Client: The target is a phage metallopeptidase domain-containing protein from Bacillaceae.

Target sequence: MICFCEELDDEIYGLGGKVVILEGRDTILQAYGLKSGRYLELAGIDTRLLTMFYKSMMPGIDWFIVVYDYNQFCADQEVKEAIIWHELGHIENPVEKDQLSVECEIRCDELAIMRGYKEGMRRVLDMTQKMARALNNKLLDDMTSERLMRITG

Starting minibinder: SSFFFFFFFSTSGGGDDDDDDEEEEALDITLRYANQKLDSADDDDKEQIVRQLYEELKDNPEAMRLMKEFFKRFNPEAYEILERIEREANQ

Predicted starting complex, target first:
């Protein structure tokens, strides 16, 4: 089930297009190959890290930001804004399907920082690194460490 | 972007069947959003929404196939509207 949550203010974000935030728990679970949200709870995964960004095929809407839990997504405004700006960075820095690019992610992080959300972005990356270590995912841990060094460094 | 989290789980299940997953996911989200608007629309607005989607997707045969499958399963009224529009366009 997909629920409309908000439309981003073009004056604030300077988009030249329409972006809406949707809540879609089942859609996100399916995208990640997860059977239920219980796995996320047991693994200690912060659902804000599951935020997805898609080009819309609906005339009049250019992009969808899909969140797992909109209430949680909105609980920390610094984190919310950092995630939104990071995702919007992919308009100019599209993700290639079979290519990992820490540089692409860093460019999106830099957009959030330029818009004033450095602390929010640091919190997102701290959560990401914690998750990577809990899952014993060295690749994600190494990429996240590089992203954190660019913020602090 | 949740790309790096998706990448983590996706690499455990790789294969050719995953090649266009992001485009198909974008279409699925689009259709689910459109379907909610259709459920609350009057007949004139239903016609307009389906026609707009047809015009957007008509040159993408795979997207058209997926939209037809979606509406046949989840919104038979929208499916009938789409089939009529397509017949009119092919006359």
């Amino acid at each position: 089930m997909i629920c409309f949550c908000e439309e981003l203010d073009d004056e604030i974000y300077g988009l030249g297009g329409k972006v809406v935030i949707l809540e879609g728990r089942d859609t996100i679970l399916q995208a990640y190959g997860l059977k239920s949200g219980r796995y996320l709870e047991l693994a200690g995964i912060d659902t804000r890290l599951l935020t997805m960004f898609y080009k819309s095929m609906m005339p009049g809407i250019d992009w969808f930001i899909v969140v797992y839990d909109y209430n949680q997504f909105c609980a920390d405004q610094e984190v919310k804004e950092a995630i939104i700006w990071h995702e919007l960075g992919h308009i100019e820095n599209p993700v290639e399907k079979d290519q990992l690019s820490v540089e692409c992610e860093i460019r999106c992080d830099e957009l959030a920082i330029m818009r004033g959300y450095k602390e929010g972005m640091r919190r997102v990356l701290d959560m990401t690194q914690k998750m990577a270590r809990a899952l014993n995912n060295k690749l994600l841990d190494d990429m996240t460490s590089e992203r954190l060094m660019r913020i602090t460094g | 972007s949740s790309f790096f989290f998706f990448f983590f789980f996706s690499t455990s299940g790789g294969g050719d069947d995953d090649d266009d997953d992001e485009e198909e996911e974008a279409l699925d989200i689009t259709l689910r959003y459109a379907n909610q608007k259709l459920d609350s629309a009057d007949d004139d607005d239903k016609e307009q929404i389906v026609r707009q989607l047809y015009e957007e997707l008509k040159d993408n045969p795979e997207a058209m196939r997926l939209m037809k499958e979606f509406f046949k399963r989840f919104n038979p009224e929208a499916y009938e509207i789409l089939e009529r529009i397509e017949r009119e366009a092919n006359q």

Consultant: The structures and binding effects discussed here are all predicted, not measured.

Client: What does F3Y+D20N do in the first round?

Consultant: Predicted binding is essentially unchanged, so the starting design remains the incumbent. Unlike Phe3, the binder's Tyr3 rests against target Leu100, Glu105 and Met143, but to no evident benefit. Position 20 makes no lasting contact either way.

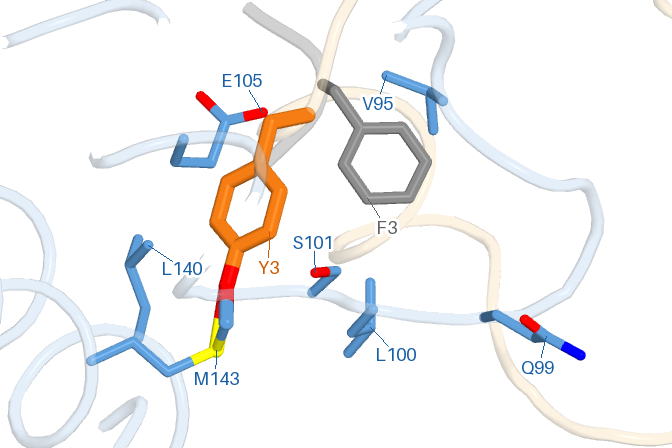
F3Y near target Leu100, Glu105 and Met143, with the old side chain gray, the new one orange and target residues blue. Only one of the repeated predictions is pictured each time, with dashes for its possible hydrogen bonds; the text counts only contacts that most of the models share.

Client: And F5T+D18Q+E23F+T30I?

Consultant: It scores far below the incumbent, with no reliable placement on the target. Binder Phe5 had leaned on target Tyr32, while Thr30 hydrogen-bonded to the target's Met57 backbone. Isoleucine lacks threonine's hydroxyl, a plausible cost, though any of these edits could contribute.

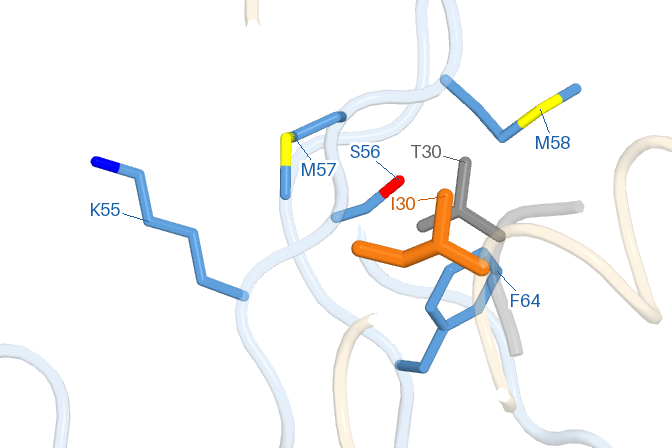
T30I beside target Met57 and Met58.

Client: What about F6L+F9H+I29M?

Consultant: It comes out level in the prediction and is not kept. Binder Met29 retains Ile29's contacts with target Tyr54, Phe64 and Val66, trading Thr27 for Ile2. The binder shifts, gaining a backbone hydrogen bond from Leu6 to target Tyr32 while its Glu25 and Ala26 leave Tyr54. Gains and losses may cancel.

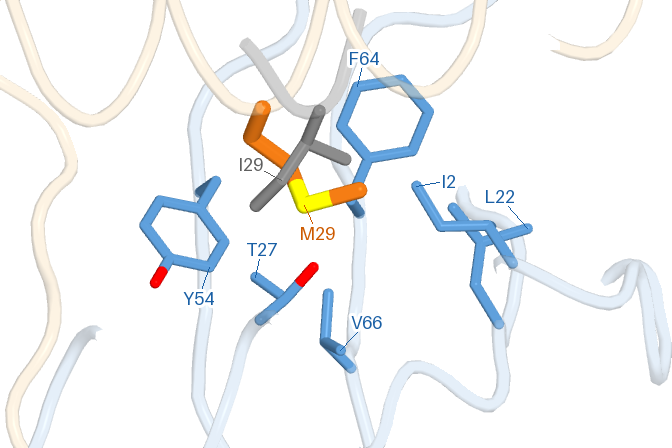
I29M among target Ile2, Tyr54, Phe64 and Val66.

Client: How does F4R+T11E+Q36R fare?

Consultant: Predicted binding is stronger, making this the incumbent. The binder resettles: Phe4 lay against target Thr128, Leu140 and Arg147, whereas Arg4 lies along Ala31, Tyr32 and Met52. Binder Phe3 now meets target Tyr32, and Phe5 moves to Val95 and Leu100. Arg36 preserves Gln36's hydrogen bond to the target's Ile2 backbone, and Glu11 stays clear. The rearranged first helix may explain the gain, but no edit is isolated.

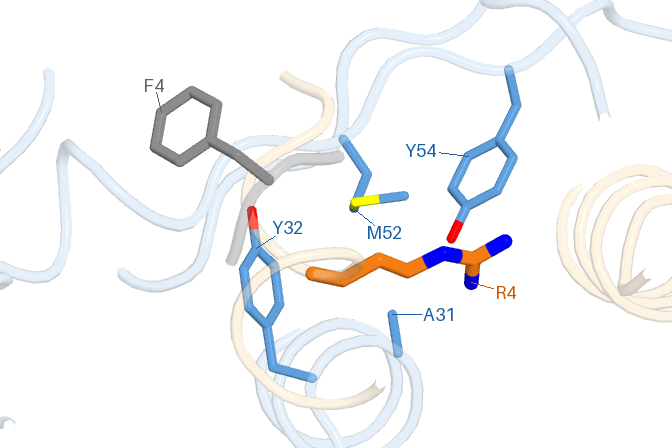
F4R near target Ala31, Tyr32 and Met52, with the old binder laid onto the new pose.

Client: What happens with F7H+D19N?

Consultant: It scores about the same, and the incumbent stands. The more polar His7 gives up Phe7's contacts with target Tyr32 and Leu135. In a shifted pose, binder Asn19 stays against target Lys97 and adds a hydrogen bond to Asp98, perhaps compensating.

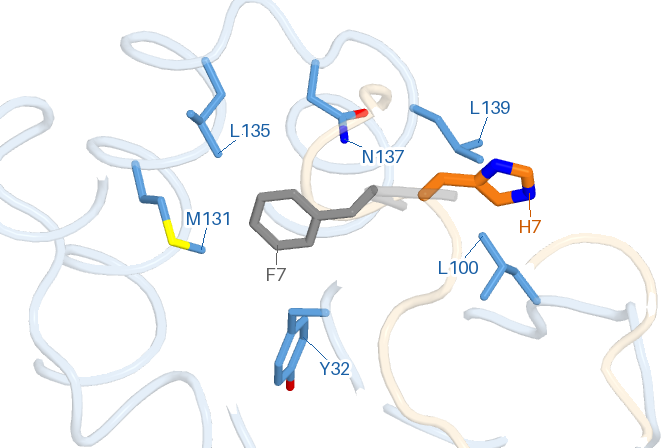
F7H near target Tyr32 and Leu135.

Client: And D17Q+R32L?

Consultant: Predicted binding holds steady, so neither edit is kept. Binder Leu32 touches target Ile2 as Arg32 did, suggesting that this contact needs no charge. Position 17 only grazes the target in either form.

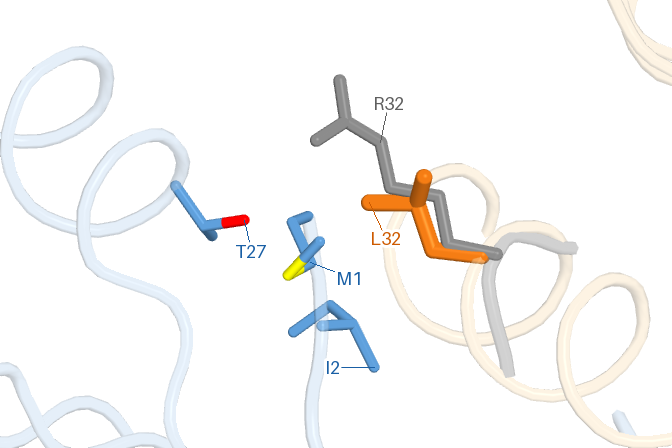
R32L beside target Ile2.

Client: What comes of E25D+R36K+I49F+L53N?

Consultant: This is expected to be a far weaker binder, and no dependable pose emerges. Binder Glu25 had hydrogen-bonded to target Tyr54, and Arg36 to the Ile2 backbone. Ile49 and Leu53 only skimmed target Met58, so adding bulk and polarity there might instead disturb the binder's own fold. The cause remains uncertain.

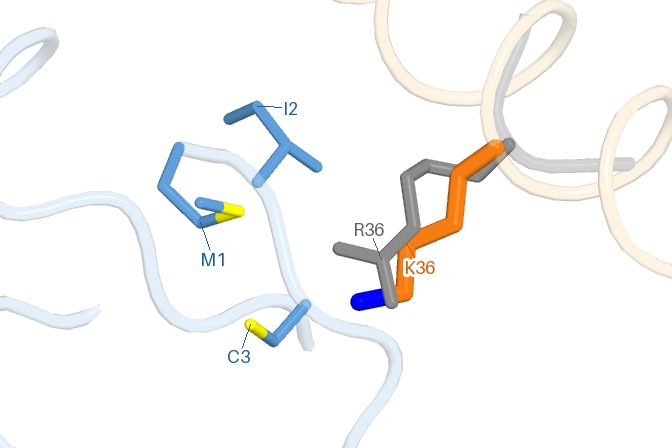
R36K beside target Ile2.

Client: How about R4L+E22D+A26G+L27M?

Consultant: It comes out behind in the prediction. Binder Leu4 abandons Arg4's place on target Ala31, Tyr32 and Met52, and the shifted binder loses the contacts its Phe3 and Phe5 had gained. Gly26 loosens its hold on target Tyr54, while Met27 still meets Met57. Undoing the first helix's arrangement may be the cost.

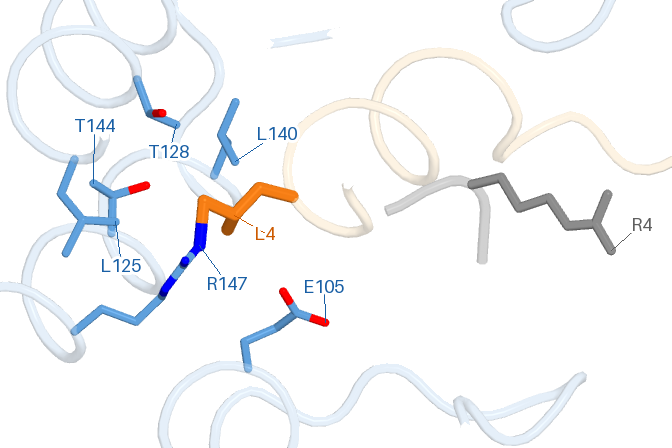
R4L near target Glu105 and Arg147, with the old binder laid onto the new pose.

Client: And F3L+R32L+I49T?

Consultant: It ties with the incumbent in the prediction and is set aside. Binder Leu3 keeps Phe3's contacts with target Tyr32 and Leu49, exchanging Thr128 for Met131 and Leu140, so this greasy patch seems not to require a ring. Binder positions 32 and 49 touch what they did before.

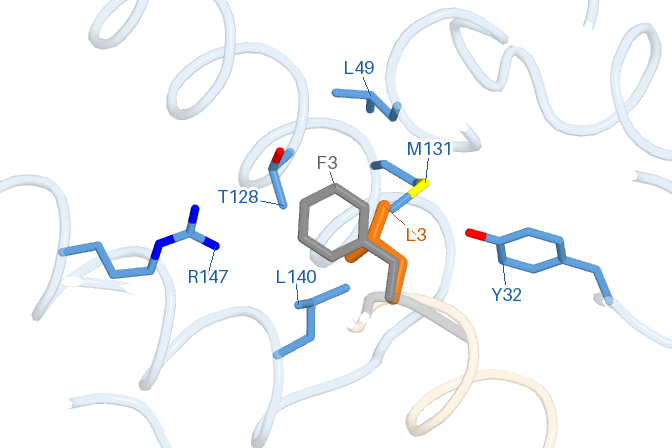
F3L among target Tyr32, Leu49, Met131 and Leu140.

Client: What does S2Q+F8S+F9Y+Q52G do?

Consultant: It scores above the incumbent and replaces it. Binder Ser2 touched target Val95 and hydrogen-bonded to Glu105, and the longer Gln2 lies against both. Ser8 drops Phe8's contacts around target Tyr32, Tyr9 stays clear, and Gly52 largely releases target Pro59. Binder Tyr33 and Leu53 pick up target Phe4 and Pro59, respectively. These mixed changes don't clearly explain the gain.

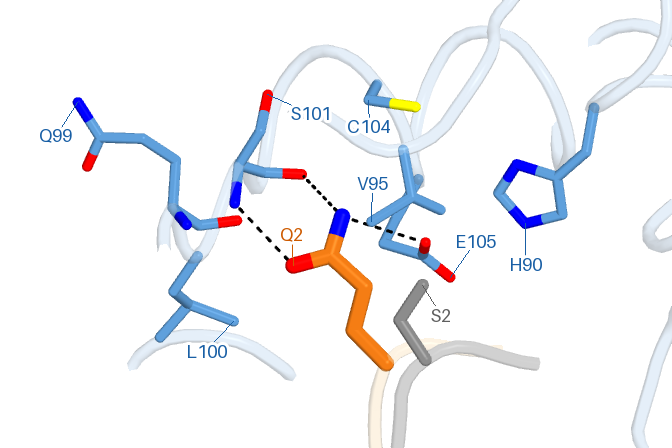
S2Q near target Val95 and Glu105.

Client: And R36L+A63L?

Consultant: The pair is predicted to stabilize the complex and is carried forward. Binder Leu36 swaps Arg36's hydrogen bond for nonpolar contact with target Ile2. Leu63, in the fourth helix, reaches target Met57, which Ala63 did not. Both put hydrocarbon against hydrophobic side chains, so either could be responsible.

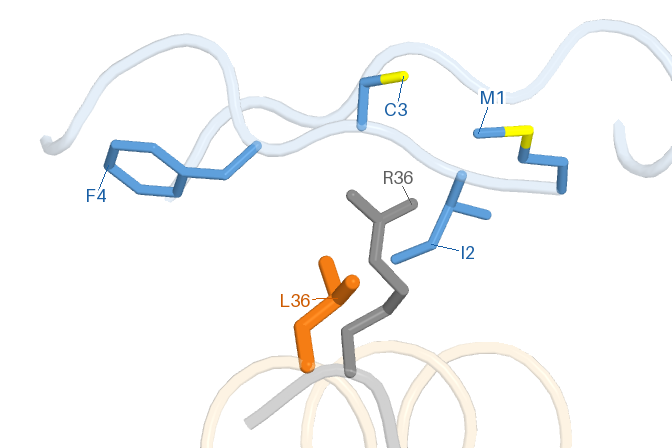
R36L beside target Ile2.

Client: What about S1L+F3W+E25I+Y33D?

Consultant: Predicted binding is much weaker, with no trustworthy pose. Binder Tyr33 had nestled among target Leu22, Met58, Ile61 and Phe64, where a short, charged aspartate should fit poorly. Trp3 might also crowd Phe3's site. Binder Ser1 and Glu25 had hydrogen-bonded to target Glu87 and Tyr54, so there are several suspects.

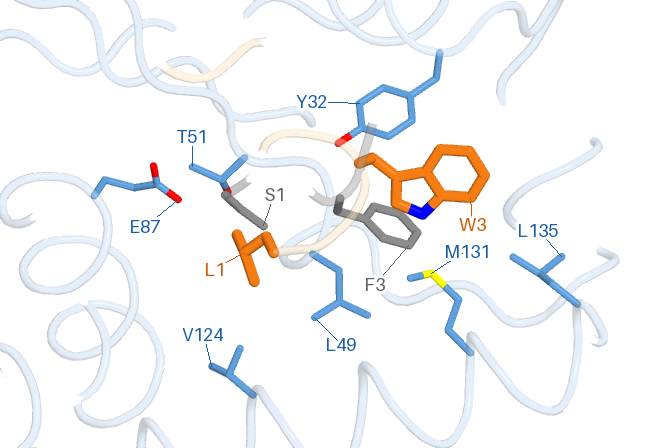
S1L and F3W near target Tyr32, Leu49, Glu87 and Met131.

Client: How does D18A+E25G do?

Consultant: It scores level, leaving the incumbent in place. Binder Gly25 loses Glu25's hydrogen bond to target Tyr54, and Ala18 loses a glancing contact with Lys97. That bond appears dispensable, though binder Ile29's new contact with target Leu22 may help cover its loss.

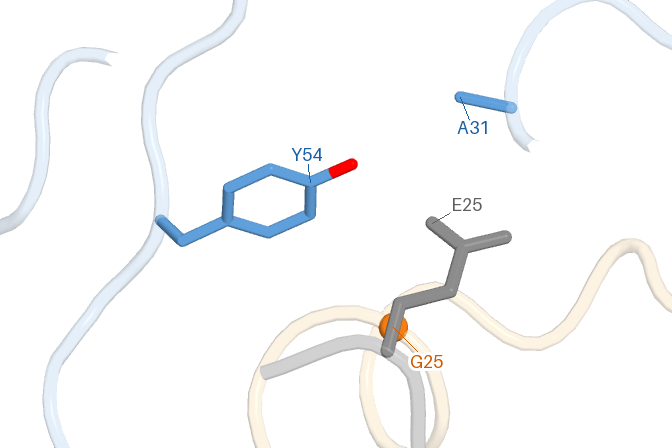
E25G near target Ala31 and Tyr54.

Client: And D19E+I29F+L63V?

Consultant: These edits are predicted to destabilize the complex. Binder Glu19 loses Asp19's salt bridge to target Lys97, and the shorter Val63 no longer reaches Met57. Phe29 keeps Ile29's partners and adds target Ile2, while binder Gln2 loses its hydrogen bonds. The lost contacts may matter, but so may the ring's bulk.

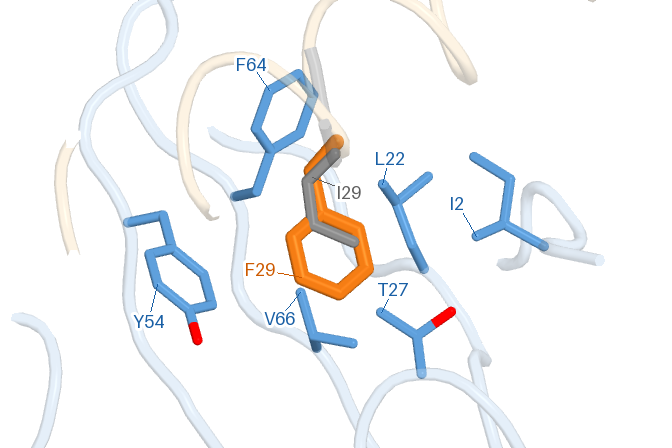
I29F among target Ile2, Thr27, Tyr54, Phe64 and Val66.

Client: What happens with F6Y+E25G+A26E?

Consultant: Predicted binding barely moves, and the incumbent stays. Binder Phe6 touched target Leu100, Leu139, Leu140 and Met143. Tyr6 keeps Leu140 but turns to Leu50 and Met131, which binder Phe3 vacates, and adds a backbone hydrogen bond with target Asn137. Binder positions 25 and 26 ease off target Tyr54, with Glu26 meeting Lys55. It looks like an even exchange.

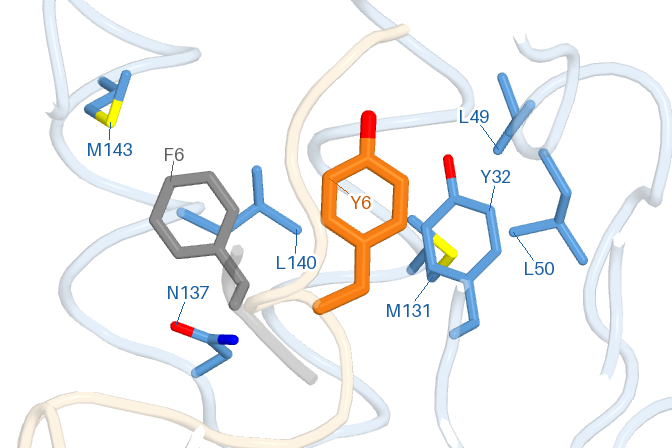
F6Y near target Leu50, Met131, Asn137 and Leu140.

Client: And E22M+T30L+R32Q?

Consultant: It comes out far behind in the prediction. Binder Leu30 still touches target Met57 and Met58 and adds Phe64, but loses Thr30's hydrogen bond to the Met57 backbone. Gln32 stays on target Ile2, and Met22 has no lasting contact. Both rounds replacing Thr30 fare badly, which points to its hydroxyl, although neither isolates it.

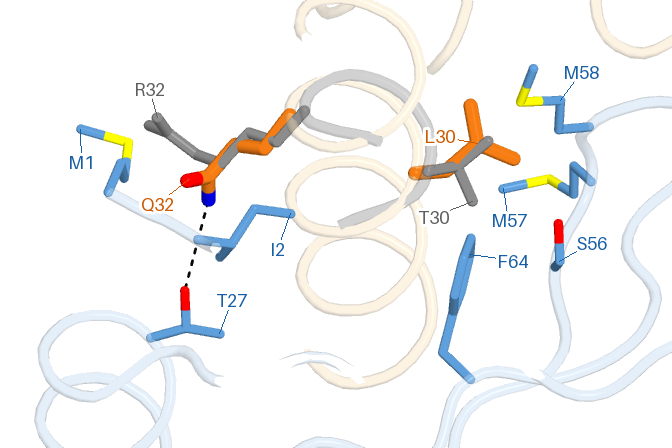
T30L and R32Q near target Ile2, Met57, Met58 and Phe64.

Client: Which design is best overall?

Consultant: The one carrying S2Q+F4R+F8S+F9Y+T11E+Q36L+Q52G+A63L. It is expected to be a far stronger binder than the start, and its interface is modelled with confidence.

Final sequence: SQFRFFFSYSESGGGDDDDDDEEEEALDITLRYANLKLDSADDDDKEQIVRGLYEELKDNPELMRLMKEFFKRFNPEAYEILERIEREANQ

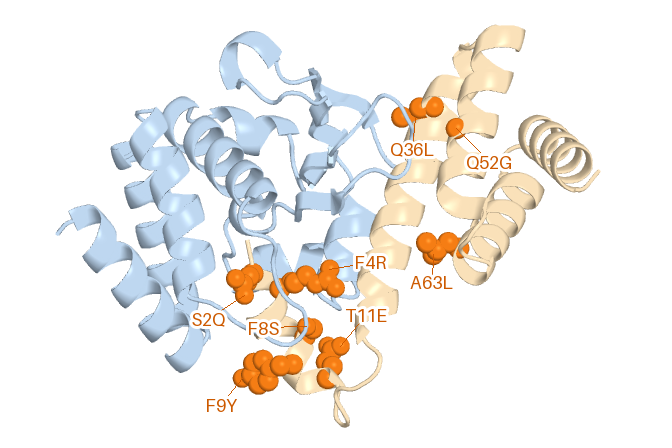
The final complex, with the target pale blue, the binder pale orange and side chains that differ from the start as orange spheres.

Client: So what does this target want from a binder?

Consultant: The predictions favor covering two largely hydrophobic areas. At the first, binder Phe3, Phe5, Phe6 and Phe7 spread over target Tyr32, Leu100, Leu140 and their neighbors, with Gln2 by Glu105 and Arg4 along Tyr32 and Met52. Leucine at 3 and tyrosine at 6 seem tolerated.

At the second, they favor binder Ile29 or Met29 against target Tyr54 and Val66, an aromatic at 33 among Leu22, Ile61 and Phe64, and Thr30 bonding to the Met57 backbone. Leucines at binder 36 and 63 reach target Ile2 and Met57. Binder Asp19 pairs with target Lys97, though asparagine also appears acceptable, and positions 25 and 32 look forgiving.

They argue against a purely nonpolar residue at binder position 30, a charge at 33, leucine at 4 and shortening Leu63, although each of those warnings rests on edits made in combination.